Shaping a nanobody against a bacterial DUF4926 protein

An isoleucine on a strand of the target, a bacterial DUF4926 domain-containing protein, lay where the CDR2 and CDR3 loops of the starting nanobody met. Around it, glutamates mingled with nonpolar side chains. Every structure and effect on binding described here was a computational prediction, not a measurement.

Target sequence: MKLLDVVALLEDLPQLGLYCGQVGTIVEVYEPTVFEVEFSDTSGRAYAIETLQENQLMLLHHSPLEPKNLAVNIG

Starting nanobody: QVQLVESGGGLVQAGGSLRLSCAASGRTFSIKSMAWFRRAPGKEREFVAAIFWRSGYEYYTDSVKGRFTISRDHAKNTVSLQMNSLRPEDTAVYYCAANISIRNGIVTADSWGQGTRVTVSA

Residues were numbered sequentially along each chain, not by an antibody scheme. Each step mutated the template, meaning the best design so far.

The first step was S55Y in CDR2, where the serine rested against target L3 and hydrogen-bonded to E28 and the V27 backbone. Due to this mutation, the predicted interaction was undermined. The variant could not be placed reliably, perhaps because the ring did not fit where serine had.

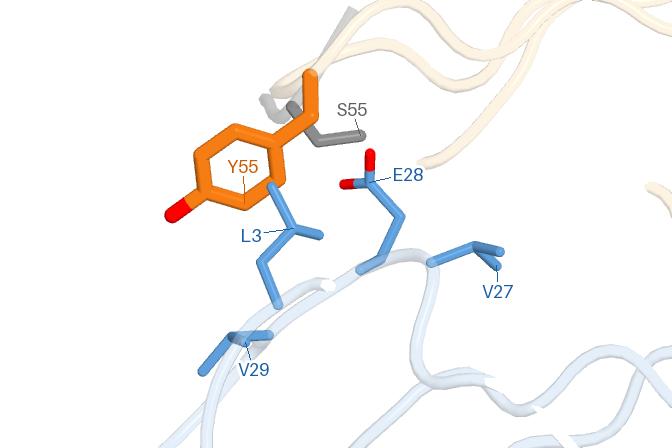
S55Y is shown near target L3, V27, E28 and V29, with the old side chain gray, the new one orange and target residues blue. Only one of the repeated predictions is pictured each time, with dashes for its possible hydrogen bonds; the discussion ignores those that don't recur across predictions.

S55N exchanged the same serine, with its bonds to target V27 and E28, for a small amide. Under this mutation, predicted affinity moved sharply downward. No trustworthy binding mode emerged, suggesting that polarity could not substitute for serine's geometry.

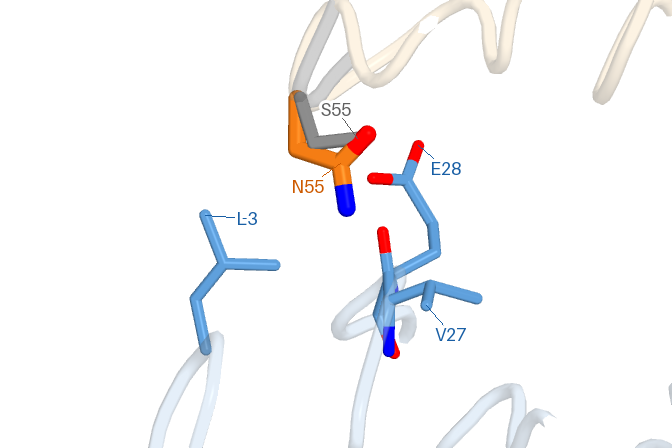
S55N is laid onto the earlier pose beside target L3, V27 and E28.

Y59R replaced a CDR2 tyrosine that hydrogen-bonded to target E38 and leaned on I49. Taken on its own, it appeared binding-neutral in the model and was not kept. Arginine formed a salt bridge with target E38, touched A46 and bonded to the G44 backbone, probably an even trade.

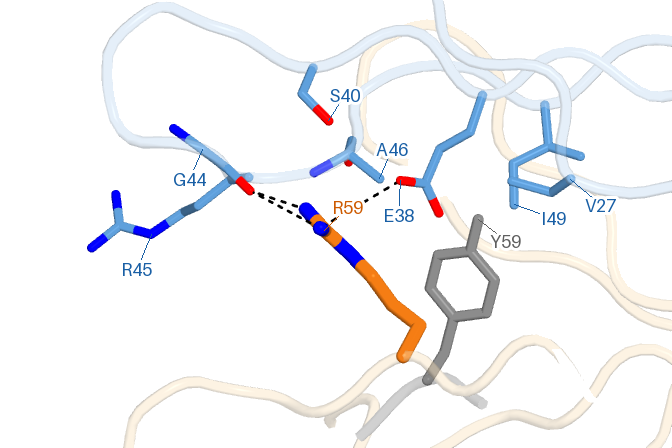
Y59R is shown with target residues including E38, G44, A46 and I49.

R103G removed a CDR3 side chain that lay against L16 in a target helix. Due to this mutation, the computed interaction was weakened. The binding mode became uncertain; glycine may have both sacrificed packing and loosened the loop.

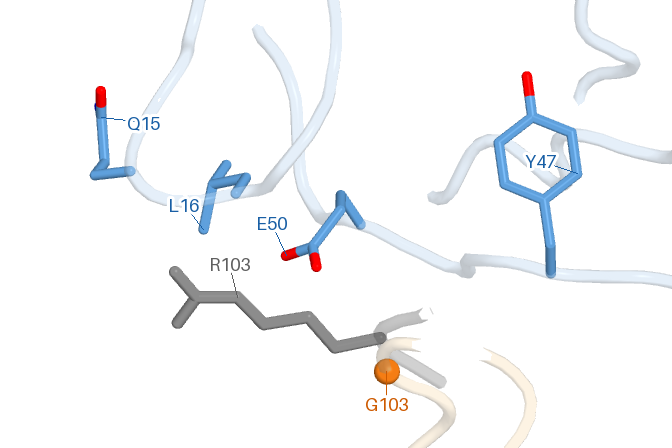
R103G is shown with target Q15, L16, Y47 and E50.

S55R put a positive charge in place of the serine bonded to target V27 and E28. Under it, expected affinity fell. The model settled on no convincing arrangement despite the nearby acid. All three replacements were larger than serine, suggesting a tight site, though size did not explain why asparagine fared worst.

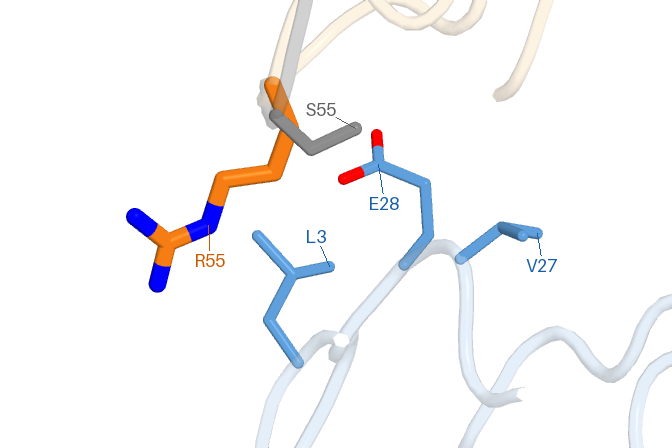
S55R is shown with target L3, V27 and E28.

F52N replaced the CDR2 ring that covered target V27, E28, E36 and I49. By itself, it appeared to strongly disfavor modelled binding. The complex was no longer well defined, plausibly because a short amide could not cover that surface.

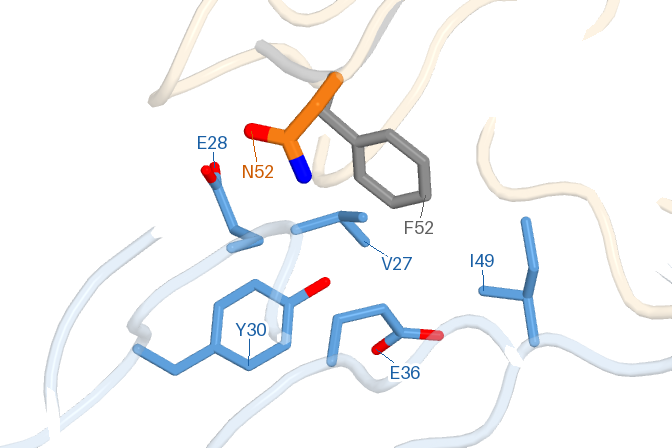
F52N is laid onto the earlier pose beside target V27, E28, Y30, E36 and I49.

The next step combined F52R, at that same ring, with Y57R, at a CDR2 tyrosine resting on target L4 and V27. With the pair, predicted binding was essentially undisturbed, and the template stayed. The nanobody shifted, however: both arginines touched target V27, and R57 formed a salt bridge with target E38. Binder F47 reached target I74, while binder E58 and Y59 engaged target V72. These contacts may have offset the lost rings, but neither mutation was tested alone.

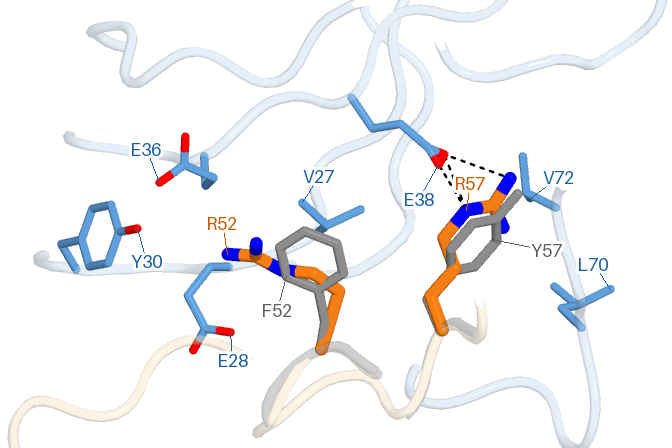
F52R and Y57R are shown with the old binder laid onto the new pose, near target residues including V27, E38 and V72.

N104H altered a CDR3 residue whose backbone bonded to that of target Y47. Under this mutation, computed affinity hardly moved, and asparagine was retained. Histidine only grazed target Q15, L16, G17 and Y47, so the backbone bond seemed dispensable.

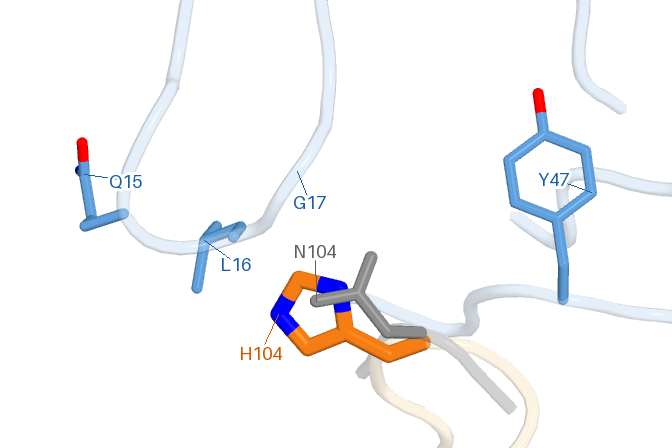
N104H is shown with target Q15, L16, G17 and Y47.

S101K changed a CDR3 serine that merely brushed target I49. Taken on its own, it appeared to favor predicted binding, and it entered the template. Lysine formed a salt bridge with target E36, lay along E50 and hydrogen-bonded to T51. Its length and charge probably let it use an acidic patch beyond serine's reach.

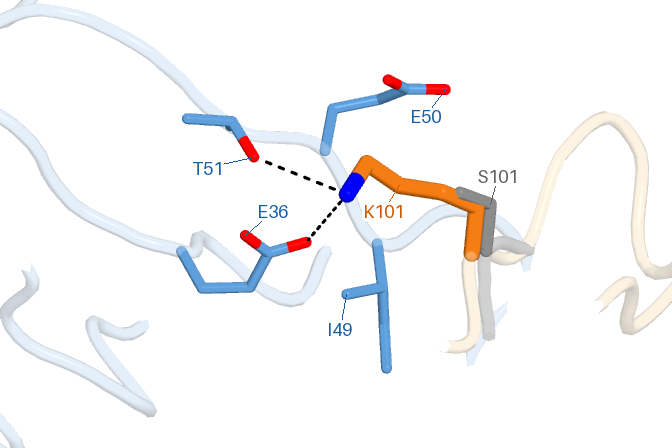
S101K is shown with target E36, I49, E50 and T51.

M34L and I102L came together. Binder M34, in CDR1, had no lasting target contact, while I102, in CDR3, sat on target Y47, A48 and I49 and paired with the I49 backbone. Due to these mutations, the modelled interaction was reinforced, and both were carried forward. L34 still made no steady contact. L102 kept isoleucine's contacts and added target A46, although binder N104 and G105 lost their backbone bonds to target Y47. Better nonpolar fit was a possible cause, but the credit could not be divided.

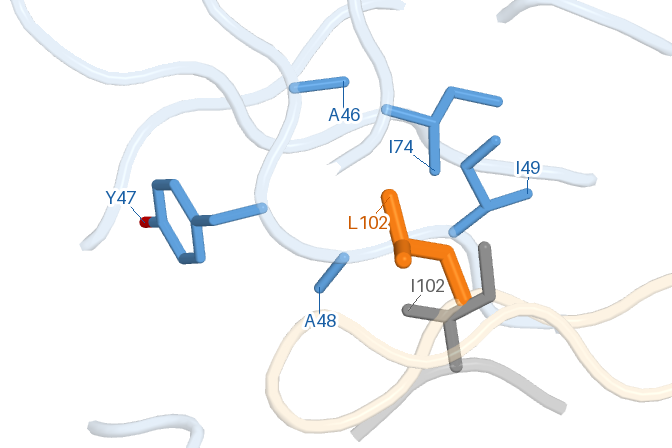
I102L is shown with target A46, Y47, A48, I49 and I74.

K101N replaced the lysine that engaged target E36, E50 and T51. Under it, predicted affinity moved downward. Asparagine only skimmed target E36, I49 and E50, and although binder G105 regained its bond to target Y47, this apparently did not repay the lost lysine contacts.

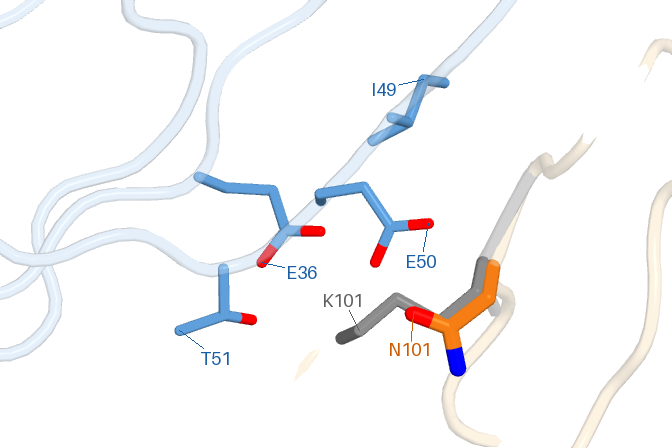
K101N is shown with target E36, I49, E50 and T51.

Y57W enlarged the CDR2 ring lying on target L4 and V27. In isolation, it appeared to disfavor computed binding severely. No dependable placement was found. The broad, rigid indole may have been harder to accommodate than tyrosine or the flexible arginine tolerated in the earlier pair.

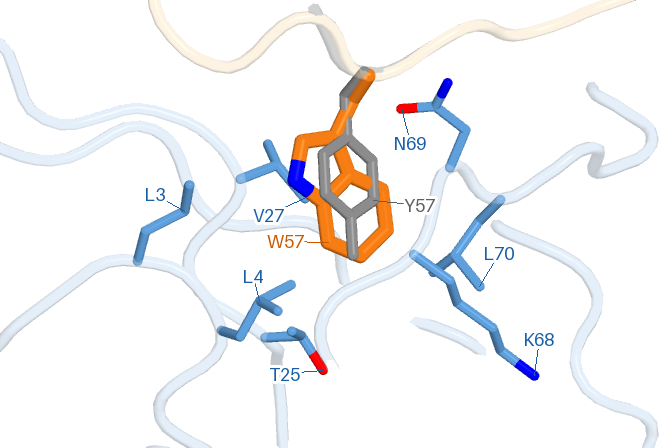
Y57W is laid onto the earlier pose near target residues including L3, L4, T25 and V27.

K32R exchanged the CDR1 lysine that leaned on target Y30. This mutation left the predicted interaction about as it was and was not adopted. Arginine leaned on the same ring, so either long, positive side chain seemed adequate.

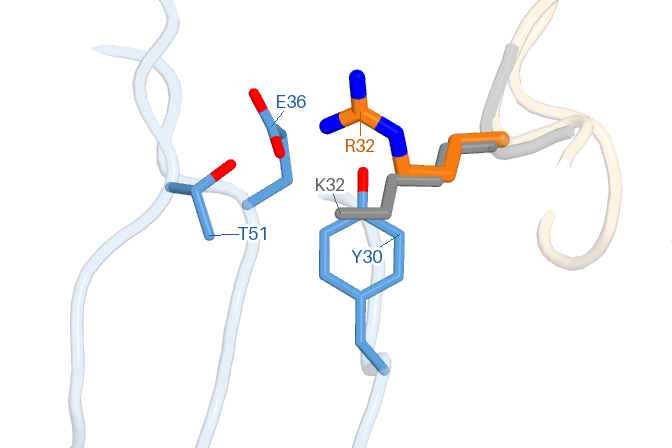
K32R is shown with target Y30, E36 and T51.

K101S put the original serine in place of the lysine contacting target E36, E50 and T51. Under this reversion, expected affinity declined. Serine again made only a glancing contact with target I49, supporting the inference that this position needed reach and charge.

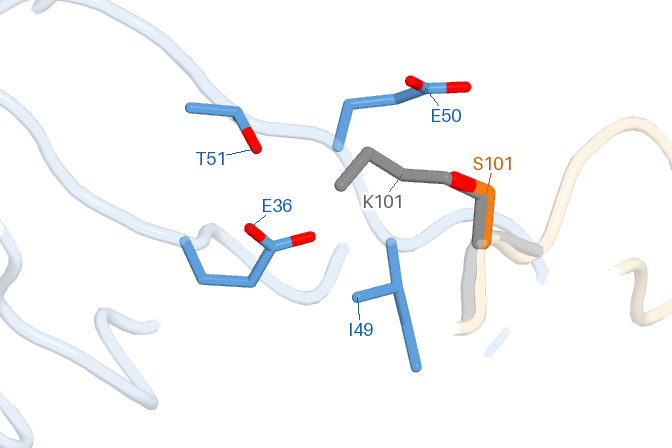
K101S is shown with target E36, I49, E50 and T51.

L102M changed the CDR3 leucine that lay across target A46 through I49. Taken on its own, it appeared to favor binding in the model, and it joined the template. Methionine touched the same residues, while binder N104 and G105 recovered their backbone bonds to target Y47. An unbranched side chain may have let the loop settle more closely along the strand.

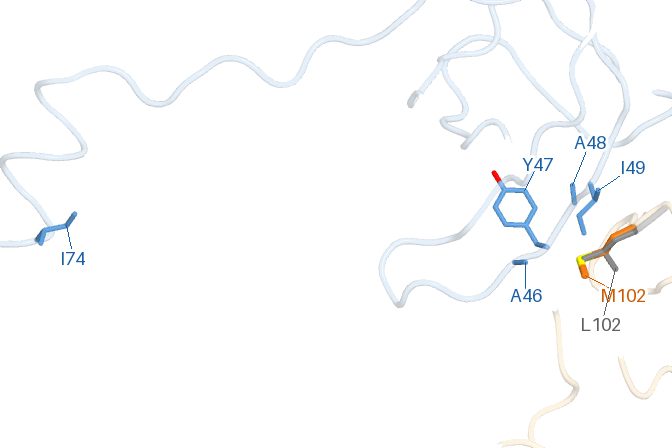
L102M is shown with target A46, Y47, A48, I49 and I74.

N104W placed a large ring on the CDR3 residue whose backbone paired with target Y47. With this mutation, the computed interaction was largely undisturbed, and the template was unchanged. Tryptophan kept the bond and reached target L16 and G17, but as with histidine, the side chain seemed to matter little.

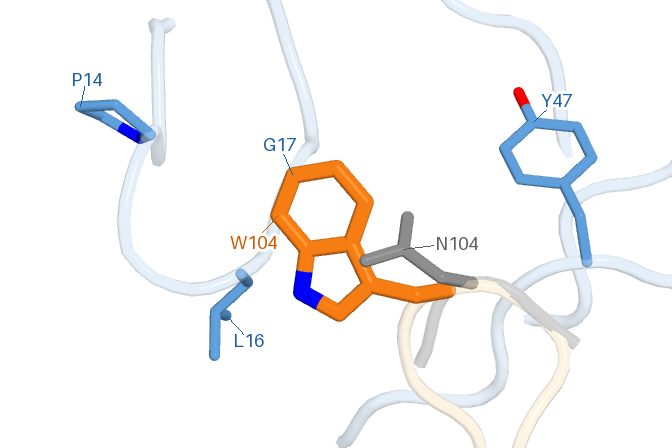
N104W is shown with target P14, L16, G17 and Y47.

The best design carried M34L, S101K and I102M. It was predicted to bind far better than the start, with moderate confidence in the modelled interface.

Final nanobody: QVQLVESGGGLVQAGGSLRLSCAASGRTFSIKSLAWFRRAPGKEREFVAAIFWRSGYEYYTDSVKGRFTISRDHAKNTVSLQMNSLRPEDTAVYYCAANIKMRNGIVTADSWGQGTRVTVSA

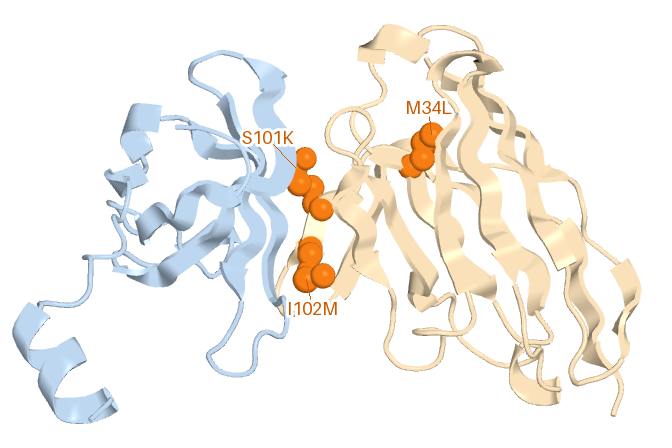
The whole final complex is shown with the target pale blue, the binder pale orange and the side chains that differ from the start as orange spheres.

Against this target, the predictions favored a CDR3 that paired its backbone with the target strand from Y47 to I49. In that loop they preferred a long, positive lysine at 101 facing target E36, a flexible, nonpolar methionine at 102, and arginine over glycine at 103 beside target L16. In CDR2 they favored a small serine at 55 against target V27 and E28, with phenylalanine at 52 and tyrosine at 57 covering the surface around target V27; paired arginines merely matched those rings, in a shifted pose. Binder positions 32, 59 and 104 tolerated the replacements tried without gain, and a salt bridge from framework D62 to target R45 in the final model went untested. The changes to avoid were larger residues at 55, asparagine at 52, tryptophan at 57, glycine at 103 and short, neutral side chains at 101.